# An antibody Fv against a DUF465 domain-containing protein

The target is a DUF465 domain-containing protein from Hyphomicrobiales: MSLSSHDLVEEFPGQAEQIRDLAAADLHFSNAVAAYTEVNREVLRIESEMEPASDEYLETLKKKRLRHLDEIHEKLLRQRHTGT

The starting heavy and light chains, each numbered sequentially, are: VH: DVQLQESGPSLVKPSQTLSLTCSVTGDSITRGVWSWIRKFPGNRLEYMGYVRGSGSTLYNPSLKSRISITRDTSKNQYYLDLNSVTTEDTATYYCANNNTGYWGQGTLVTVSA VL: DIVLTQSPATLSVTPGNSVSLSCRASQSVIDILHWYQQKSHESPRLLIKFASESMSGIPSRFSGSGSGTDFTLSINSVETEDFGMYFCQQTRSKPSTFGGGTKLEIK

Modelled complex:
């Protein structure tokens, strides 16, 4: 599983190993990380001003990114509470 | 084909305002991102800022108090104003379109007393 | 500001040989990094955007790779027309910044 995005490190400082370990053990979490990474790359390409897109499409992507981020955050919190 | 061409004075005195025009042909400046970049002696490039087709701007913070990028859509031109220049502003100035990666030929501006 | 460090500063090569140019970022730019060529008395030409996407009309001997902080522009079988300056640019974080360049010259 690839955790090549530094954006996740910025959103969850100090939790890179936890994210990597959970993604290896949990397919749904791995899918959420992959989905976040893909959507974030597209947002960053558009925001870089080097790839054209409408404001509406960019807004849609940002909402998708936030949903995936919330899912990742929620699953990380659940893992901490269960002590696993 | 999209073409960009810089024009303006080649010599500017210290403390004056450097003013340049970018003339665009082959596409409308009402779409896309339209930039100014400069190249100092010694090959160092600096991204100065841009104006979007919508009219919104972004400036490099290092130039924020001195830079203005404006446009005239009826002429399909956009402009650079750089206030209070010093000899350190001597550079080749380029206009560029971010979306296509096309740059103008560049114009050397020398700031000298 | 994100600092891009290009190495080597000068690269001497005999035409026909292959070379690799390095660009290292002070923090991750993911793949939001672009490569330009500037020959003497010409404007910069965008070769590669987003680390590895070749622009239309760029010879296939140019290719880009890398992600995060380490990026490479590769030129297979350098031709005499390839000599000049090469710059990387990041547009991940504002303000956009450029590397200091690598001069590719004939050996």
């Amino acid at each position: 599983m690839s955790l090549s995005s530094h954006d996740l490190v910025e959103e969850f400082p100090g939790q890179a190993e936890q994210i990597r370990d959970l993604a290896a053990a949990d397919l749904h979490f791995s899918n959420a990380v992959a989905a976040y990474t893909e959507v974030n790359r597209e947002v960053l390409r558009i925001e870089s001003e080097m790839e054209p897109a409408s404001d509406e499409y960019l807004e849609t992507l940002k909402k998708k990114r936030l949903r995936h981020l919330d899912e990742i955050h929620e699953k990380l919190l659940r893992q901490r509470h269960t002590g696993t | 084909d999209v073409q960009l061409q810089e024009s303006g004075p080649s010599l500017v005195k210290p403390s004056q305002t450097l003013s340049l025009t970018c003339s665009v042909t082959g596409d409308s400046i009402t779409r896309g991102v339209w930039s100014w970049i400069r190249k100092f002696p010694g090959n160092r490039l600096e991204y100065m800022g841009y104006v979007r087709g919508s009219g919104s701007t972004l400036y490099n913070p290092s130039l924020k108090s001195r830079i203005s990028i404006t446009r005239d859509t009826s002429k399909n031109q956009y402009y650079l104003d750089l206030n209070s220049v010093t000899t350190e502003d001597t550079a080749t100035y380029y206009c560029a379109n971010n979306n296509t990666g096309y740059w103008g030929q560049g114009t050397l501006v020398t700031v000298s007393a | 500001d994100i600092v891009l460090t290009q190495s080597p500063a000068t690269l001497s090569v005999t035409p026909g040989n292959s070379v690799s140019l390095s660009c290292r970022a002070s923090q991750s730019v993911i793949d939001i990094l672009h490569w330009y060529q500037q020959k003497s008395h010409e404007s910069p030409r965008l070769l590669i955007k987003f680390a590895s996407e070749s622009m239309s009309g760029i010879p296939s001997r140019f290719s880009g790779s890398g992600s995060g902080t380490d990026f490479t522009l590769s030129i297979n079988s350098v031709e005499t027309e390839d000599f000049g300056m090469y710059f990387c640019q990041q547009t991940r974080s504002k303000p956009s910044t450029f590397g200091g360049g690598t001069k590719l010259e004939i050996k």

All structures and binding outcomes here come from computation, not measurement.

## The target's loop from Glu49 to Pro52

Is isoleucine in place of heavy Tyr50, with valine in place of light Phe50, positive, negative or null for affinity? Strongly negative, by prediction. The tyrosine lies against target Glu49 and hydrogen-bonds to it, while the phenylalanine covers target Arg45, Met50 and Glu51. With both rings replaced by shorter, branched side chains, no reliable pose emerges, and the blame cannot be divided.

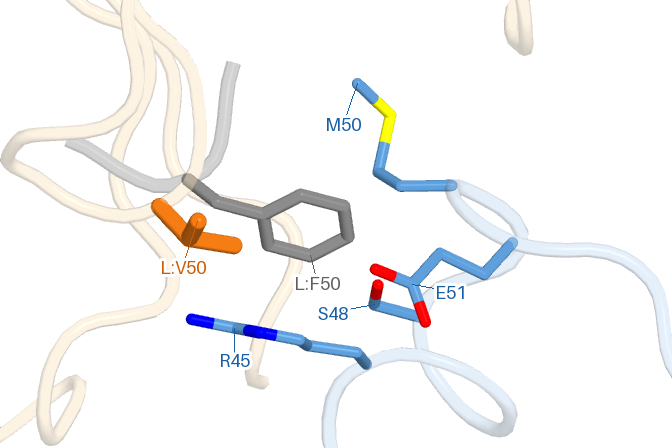
Valine in place of light Phe50 near target Arg45, Met50 and Glu51, with the old side chain gray, the new one orange and the target blue. Dashes in these pictures mark polar contacts in a single prediction; only those that persist from model to model count as bonds in the text.

What happens to binding when the binder carries serine in place of light Thr91? Predicted binding stays level, so the starting design remains the running best. Threonine touches target Ser48 and Met50, whereas serine, a methyl group smaller, reaches only Ser48. Light Lys49 loses its hydrogen bond to the target backbone and light Lys94 gains one, perhaps evening things out.

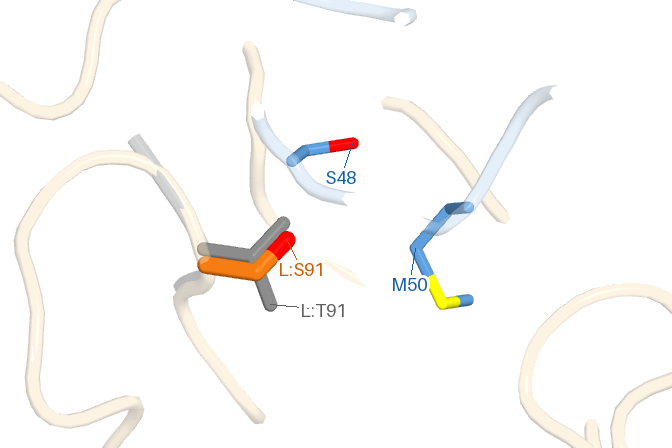
Serine in place of light Thr91, with target Ser48 and Met50.

What is the verdict on arginine in place of light Lys49? Neutral in the prediction, and lysine stays. This framework lysine hydrogen-bonds to the backbone of target Met50. Arginine gives that up and brings its positive charge near target Arg45, changes that look unfavorable yet carry no clear cost.

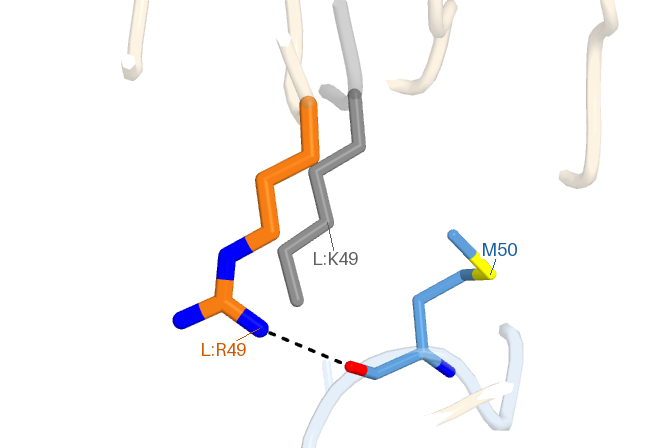
Arginine in place of light Lys49, with target Met50.

Would you expect tyrosine in place of heavy Asn99 to destabilise the complex? No, the complex is predicted to be stabilised, and this becomes the running best. The asparagine, in CDR-H3, only grazes the target loop. Tyrosine rests against Glu49, Met50, Glu51 and Pro52, and light Lys49 now also presses on Met50. A broad ring probably suits the nonpolar surfaces of methionine and proline.

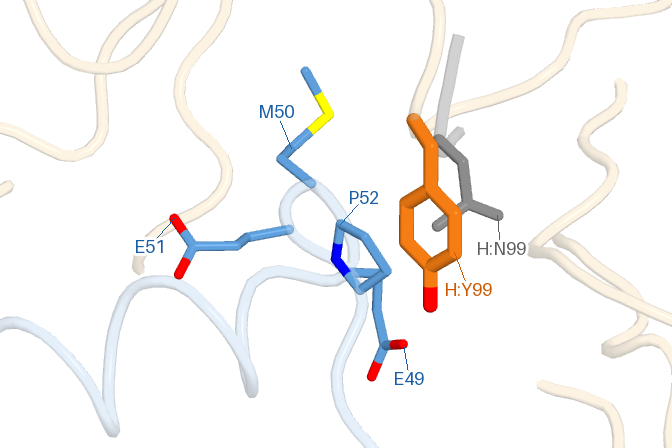
Tyrosine in place of heavy Asn99, with target Glu49, Met50, Glu51 and Pro52.

## Where the target's helix meets the loop

How does affinity fare with alanine in place of heavy Arg52, glutamine in place of light Asp31 and asparagine in place of light His34? It is predicted to fall steeply, and the mutations are dropped. Alanine loses the salt bridge to target Glu49, glutamine reduces the one with target Arg41 to a hydrogen bond, and asparagine hardly reaches target Met50, which histidine lay against. The pose shifts too, and no single mutation can be blamed.

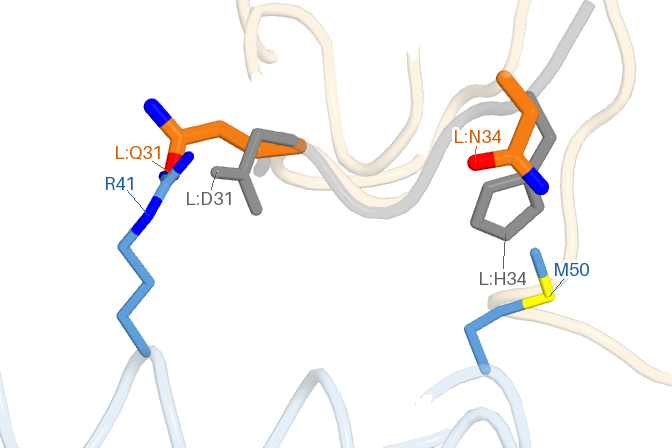
Glutamine in place of light Asp31 and asparagine in place of light His34, with target Arg41 and Met50.

What becomes of binding with leucine in place of light Phe50? Modelled binding deteriorates sharply, so phenylalanine stays. Leucine keeps the contact with target Arg45 but loses Met50 and Glu51, and a new salt bridge from light Asp31 to Arg45 does not compensate. Hydrophobicity alone seems insufficient, since it apparently takes the ring to span helix and loop.

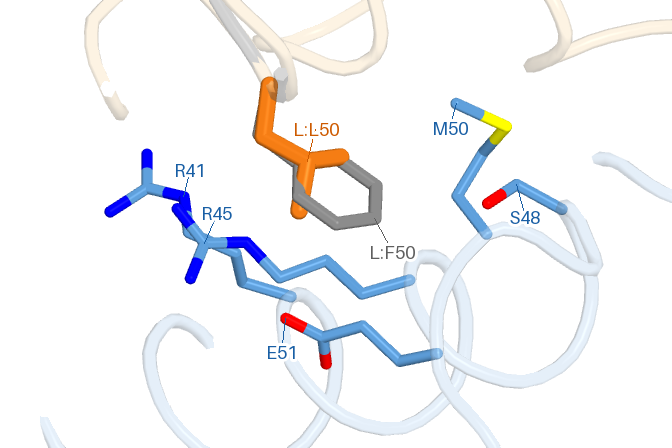
Leucine in place of light Phe50, with target Arg45, Met50 and Glu51.

And the verdict on arginine in place of heavy Tyr50, with alanine in place of light Ile30? Beneficial, as computed, and both enter the running best. Arginine still lies against target Glu49 but turns the hydrogen bond into a salt bridge. Light position 30 only skims the target before and after. Charge pairing is the likelier cause, though this round does not isolate it.

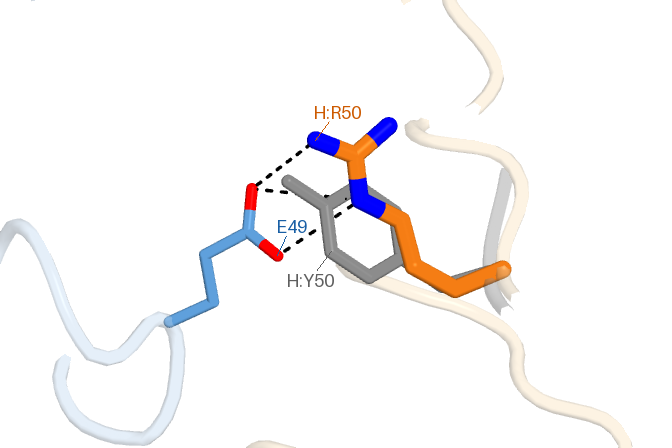
Arginine in place of heavy Tyr50, with target Glu49.

Should histidine in place of heavy Tyr99, with tyrosine in place of light Ser28, destabilise the complex? No, predicted stability is about the same, and neither is kept. Histidine still touches target Met50, Glu51 and Pro52, but exchanges packing on Glu49 for a backbone hydrogen bond, while heavy Arg52 loses its salt bridge there. Light Tyr28 keeps serine's contact with target His6 and adds packing and a backbone hydrogen bond at Leu3. Gains and losses may cancel.

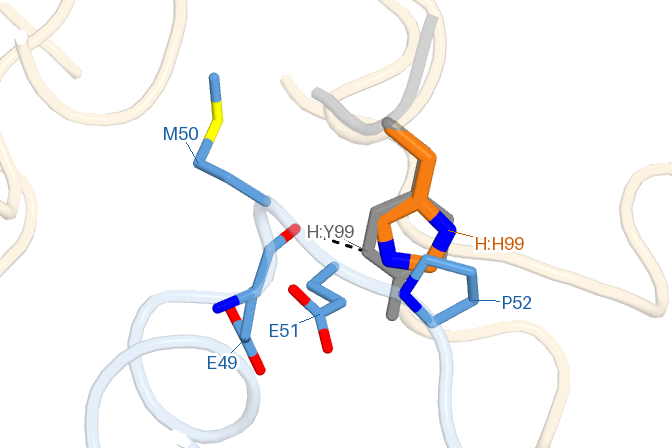
Histidine in place of heavy Tyr99, with target Glu49, Met50, Glu51 and Pro52.

Is glutamate in place of light Asp31 positive, negative or null for affinity? Null, by prediction, so aspartate stays. The longer acid scarcely meets target Arg41, losing the salt bridge, and light Arg92 loses its own with target Asp7. The contacts do not explain why this costs so little.

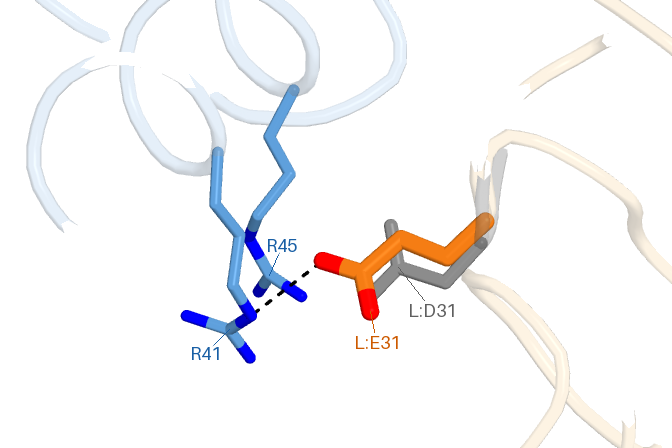
Glutamate in place of light Asp31, with target Arg41 and Arg45.

## Around target Glu49 and Met50

What happens to binding with histidine in place of heavy Tyr99 and alanine in place of light Ser96? Predicted binding deteriorates, and both are discarded. Histidine makes the same exchange at target Glu49 as before, and heavy Arg52 again loses its salt bridge. Neither residue at light position 96 holds the target. Light Tyr28 may have masked a cost of histidine earlier, or alanine may act indirectly.

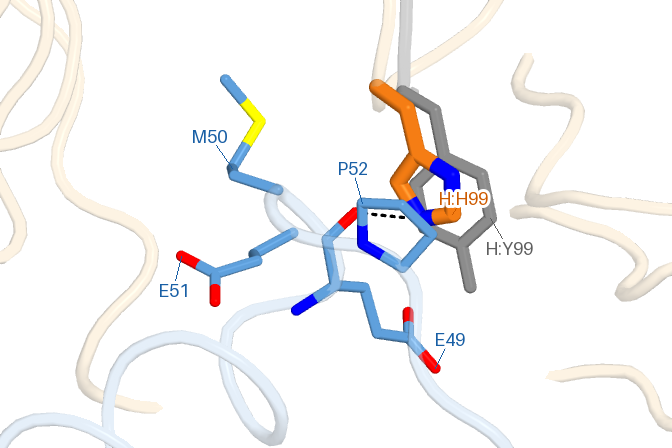
Histidine in place of heavy Tyr99, with target Glu49, Met50, Glu51 and Pro52.

What is the verdict on serine in place of heavy Arg52? Computed to be neutral, leaving the running best unchanged. Serine makes no lasting contact, so this salt bridge to target Glu49 disappears, along with heavy Arg50's packing there. Arg50 keeps its own bridge, which suggests that a second arginine on Glu49 is dispensable.

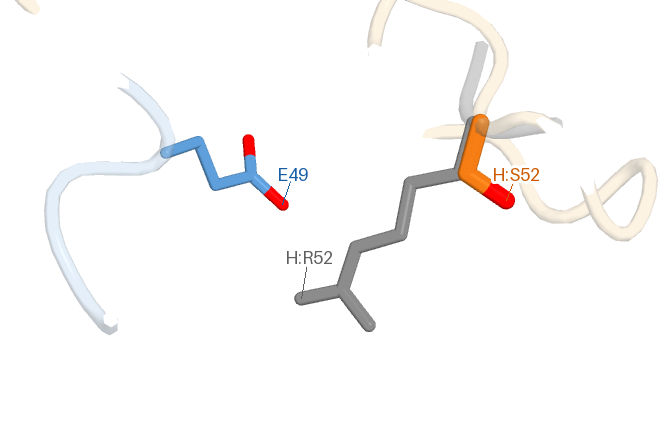
Serine in place of heavy Arg52, with target Glu49.

Would you expect glycine in place of heavy Arg50, serine in place of light Glu53 and valine in place of light Thr91 to destabilise the complex? Yes, the predicted destabilisation is severe, and none is kept. The original residues pair with target Glu49, pair with Arg41 and Arg45, and touch Ser48 and Met50, respectively. The mutant has no dependable pose. Removing charge partners from both chains is a plausible cause, though valine may contribute.

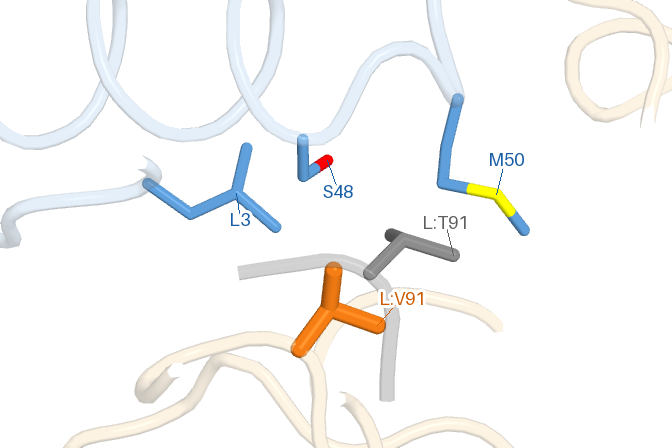
Valine in place of light Thr91, with target Ser48 and Met50.

How does affinity fare when the light chain has valine in place of Ser28, tyrosine in place of Ile32 and isoleucine in place of Thr91? It drops heavily in the prediction, and the set is rejected. Valine leaves target His6, while tyrosine keeps the contacts with Leu44 and Arg45, and isoleucine those with Ser48 and Met50. However, light Lys49, Phe50 and Arg92 each lose a contact, so the added bulk may unsettle its neighbours.

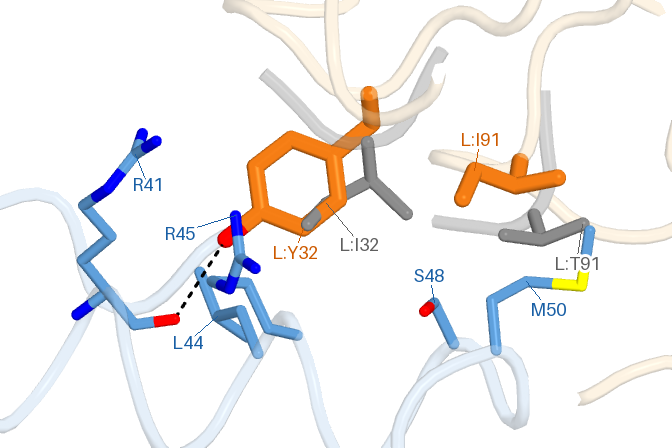
Tyrosine in place of light Ile32 and isoleucine in place of light Thr91, with target Leu44, Arg45, Ser48 and Met50.

What becomes of binding when the heavy chain has tyrosine in place of Arg50, histidine in place of Asn98 and glutamine in place of Tyr99? Modelled binding weakens, so the running best stands. Histidine fits closer than asparagine, touching target Glu49 and Met50 and hydrogen-bonding to the Ser48 backbone. But tyrosine forfeits the Glu49 salt bridge, and glutamine, despite a backbone hydrogen bond to Glu49, packs only against Met50. Those losses seem to outweigh the gains.

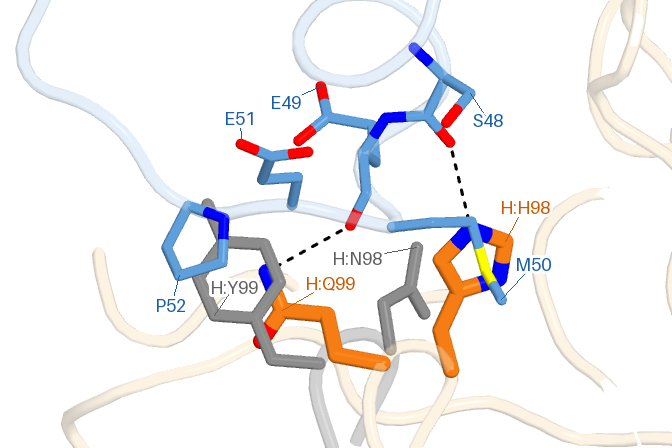
Glutamine in place of heavy Tyr99 and histidine in place of heavy Asn98, with target Ser48, Glu49, Met50, Glu51 and Pro52.

## The target's charged surface

What is the verdict on aspartate in place of light Phe50, with asparagine in place of light Arg92? Highly detrimental, as computed, and neither is kept. Aspartate forms a salt bridge with target Arg45 but abandons Met50 and sits near the like charge of Glu51. Asparagine loses arginine's salt bridge to target Asp7 and its contact with Leu44. Either mutation could account for the decline.

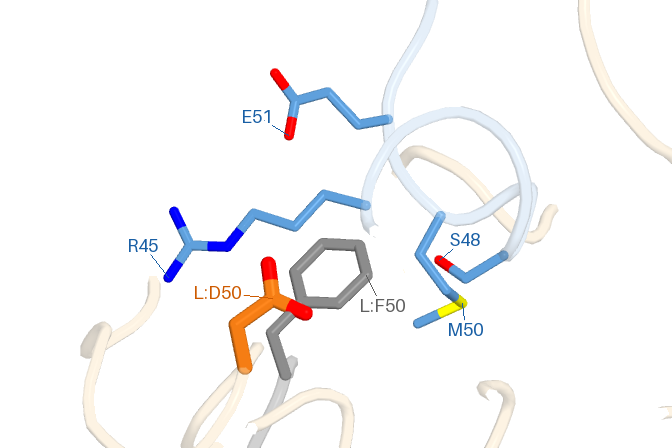
Aspartate in place of light Phe50, with target Arg45, Met50 and Glu51.

Should lysine in place of light Phe50 destabilise the complex? Yes, greatly, according to the prediction, so the ring stays. No trustworthy pose is found. Lysine could in principle pair with target Glu51, but it might repel Arg45, and like the other replacements here it lacks a flat face to cover Met50.

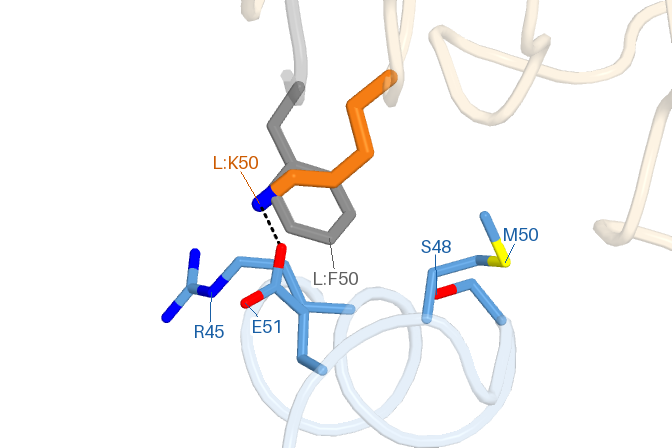
Lysine in place of light Phe50, with target Arg45, Met50 and Glu51.

Is tyrosine in place of heavy Arg52, with glycine in place of light His34, positive, negative or null for affinity? Negative, by prediction, and both are set aside. Tyrosine trades the salt bridge to target Glu49 for a hydrogen bond and packing. Glycine loses target Met50, and light Lys49 loses its backbone hydrogen bond there. New salt bridges elsewhere do not compensate. Since heavy Arg52 tolerated serine, uncovering Met50 is the likelier cost.

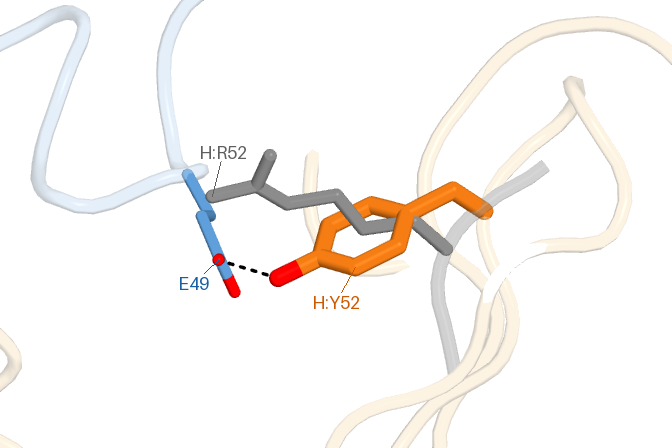
Tyrosine in place of heavy Arg52, with target Glu49.

What happens to binding with asparagine in place of heavy Ser54, tyrosine in place of light Ser28 and glutamate in place of light Asp31? Predicted binding improves, and all three join the running best. Asparagine brushes target Asp55, where serine made no stable contact. Tyrosine offers target His6 a larger surface, and glutamate now both pairs with and lies along target Arg41. Heavy Arg52 leaves Glu49 and pairs with Asp55. Both light mutations appeared earlier in neutral rounds, so the credit cannot be assigned to any one change.

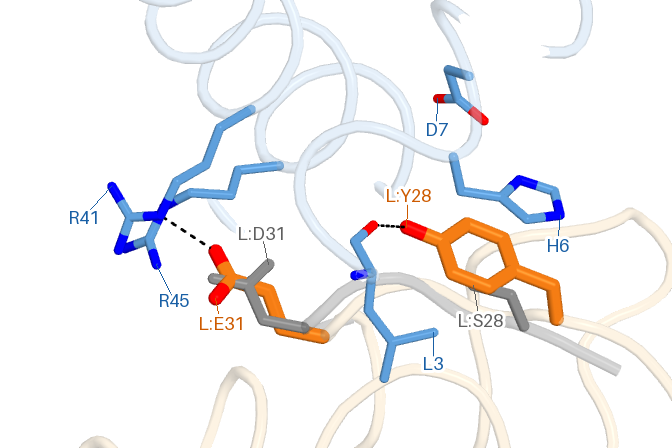
Tyrosine in place of light Ser28 and glutamate in place of light Asp31, with target His6 and Arg41.

## What the target wants from a binder

The best design overall carries heavy Arg50, Asn54 and Tyr99 with light Tyr28, Ala30 and Glu31. It has a confidently modelled interface and is predicted to bind far better than the start.

Its sequence is: VH: DVQLQESGPSLVKPSQTLSLTCSVTGDSITRGVWSWIRKFPGNRLEYMGRVRGNGSTLYNPSLKSRISITRDTSKNQYYLDLNSVTTEDTATYYCANNYTGYWGQGTLVTVSA VL: DIVLTQSPATLSVTPGNSVSLSCRASQYVAEILHWYQQKSHESPRLLIKFASESMSGIPSRFSGSGSGTDFTLSINSVETEDFGMYFCQQTRSKPSTFGGGTKLEIK

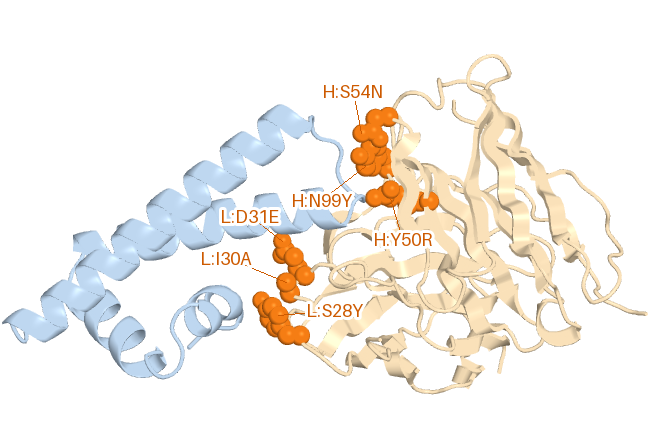
The whole final complex, with the target pale blue, the binder pale orange and the side chains that differ from the start as orange spheres.

The predictions favor aromatic cover around target Met50. Light Phe50 and heavy Tyr99 have the clearest support, with light His34, Lys49 and Thr91 completing the enclosure. Light Ile32 covers target Leu44 and Arg45, and light Tyr28 meets His6.

Around this core, they favor opposite charges: heavy Arg50 for target Glu49, acids at light positions 31 and 53 for Arg41 and Arg45, and light Arg92 for Asp7. Individual salt bridges can be expendable, as heavy Arg52 shows.

They argue against aliphatic or charged replacements for light Phe50. On the less certain evidence of combined mutations, they also discourage shrinking light His34, enlarging light Ile32 and Thr91 together, or removing several charge partners at once.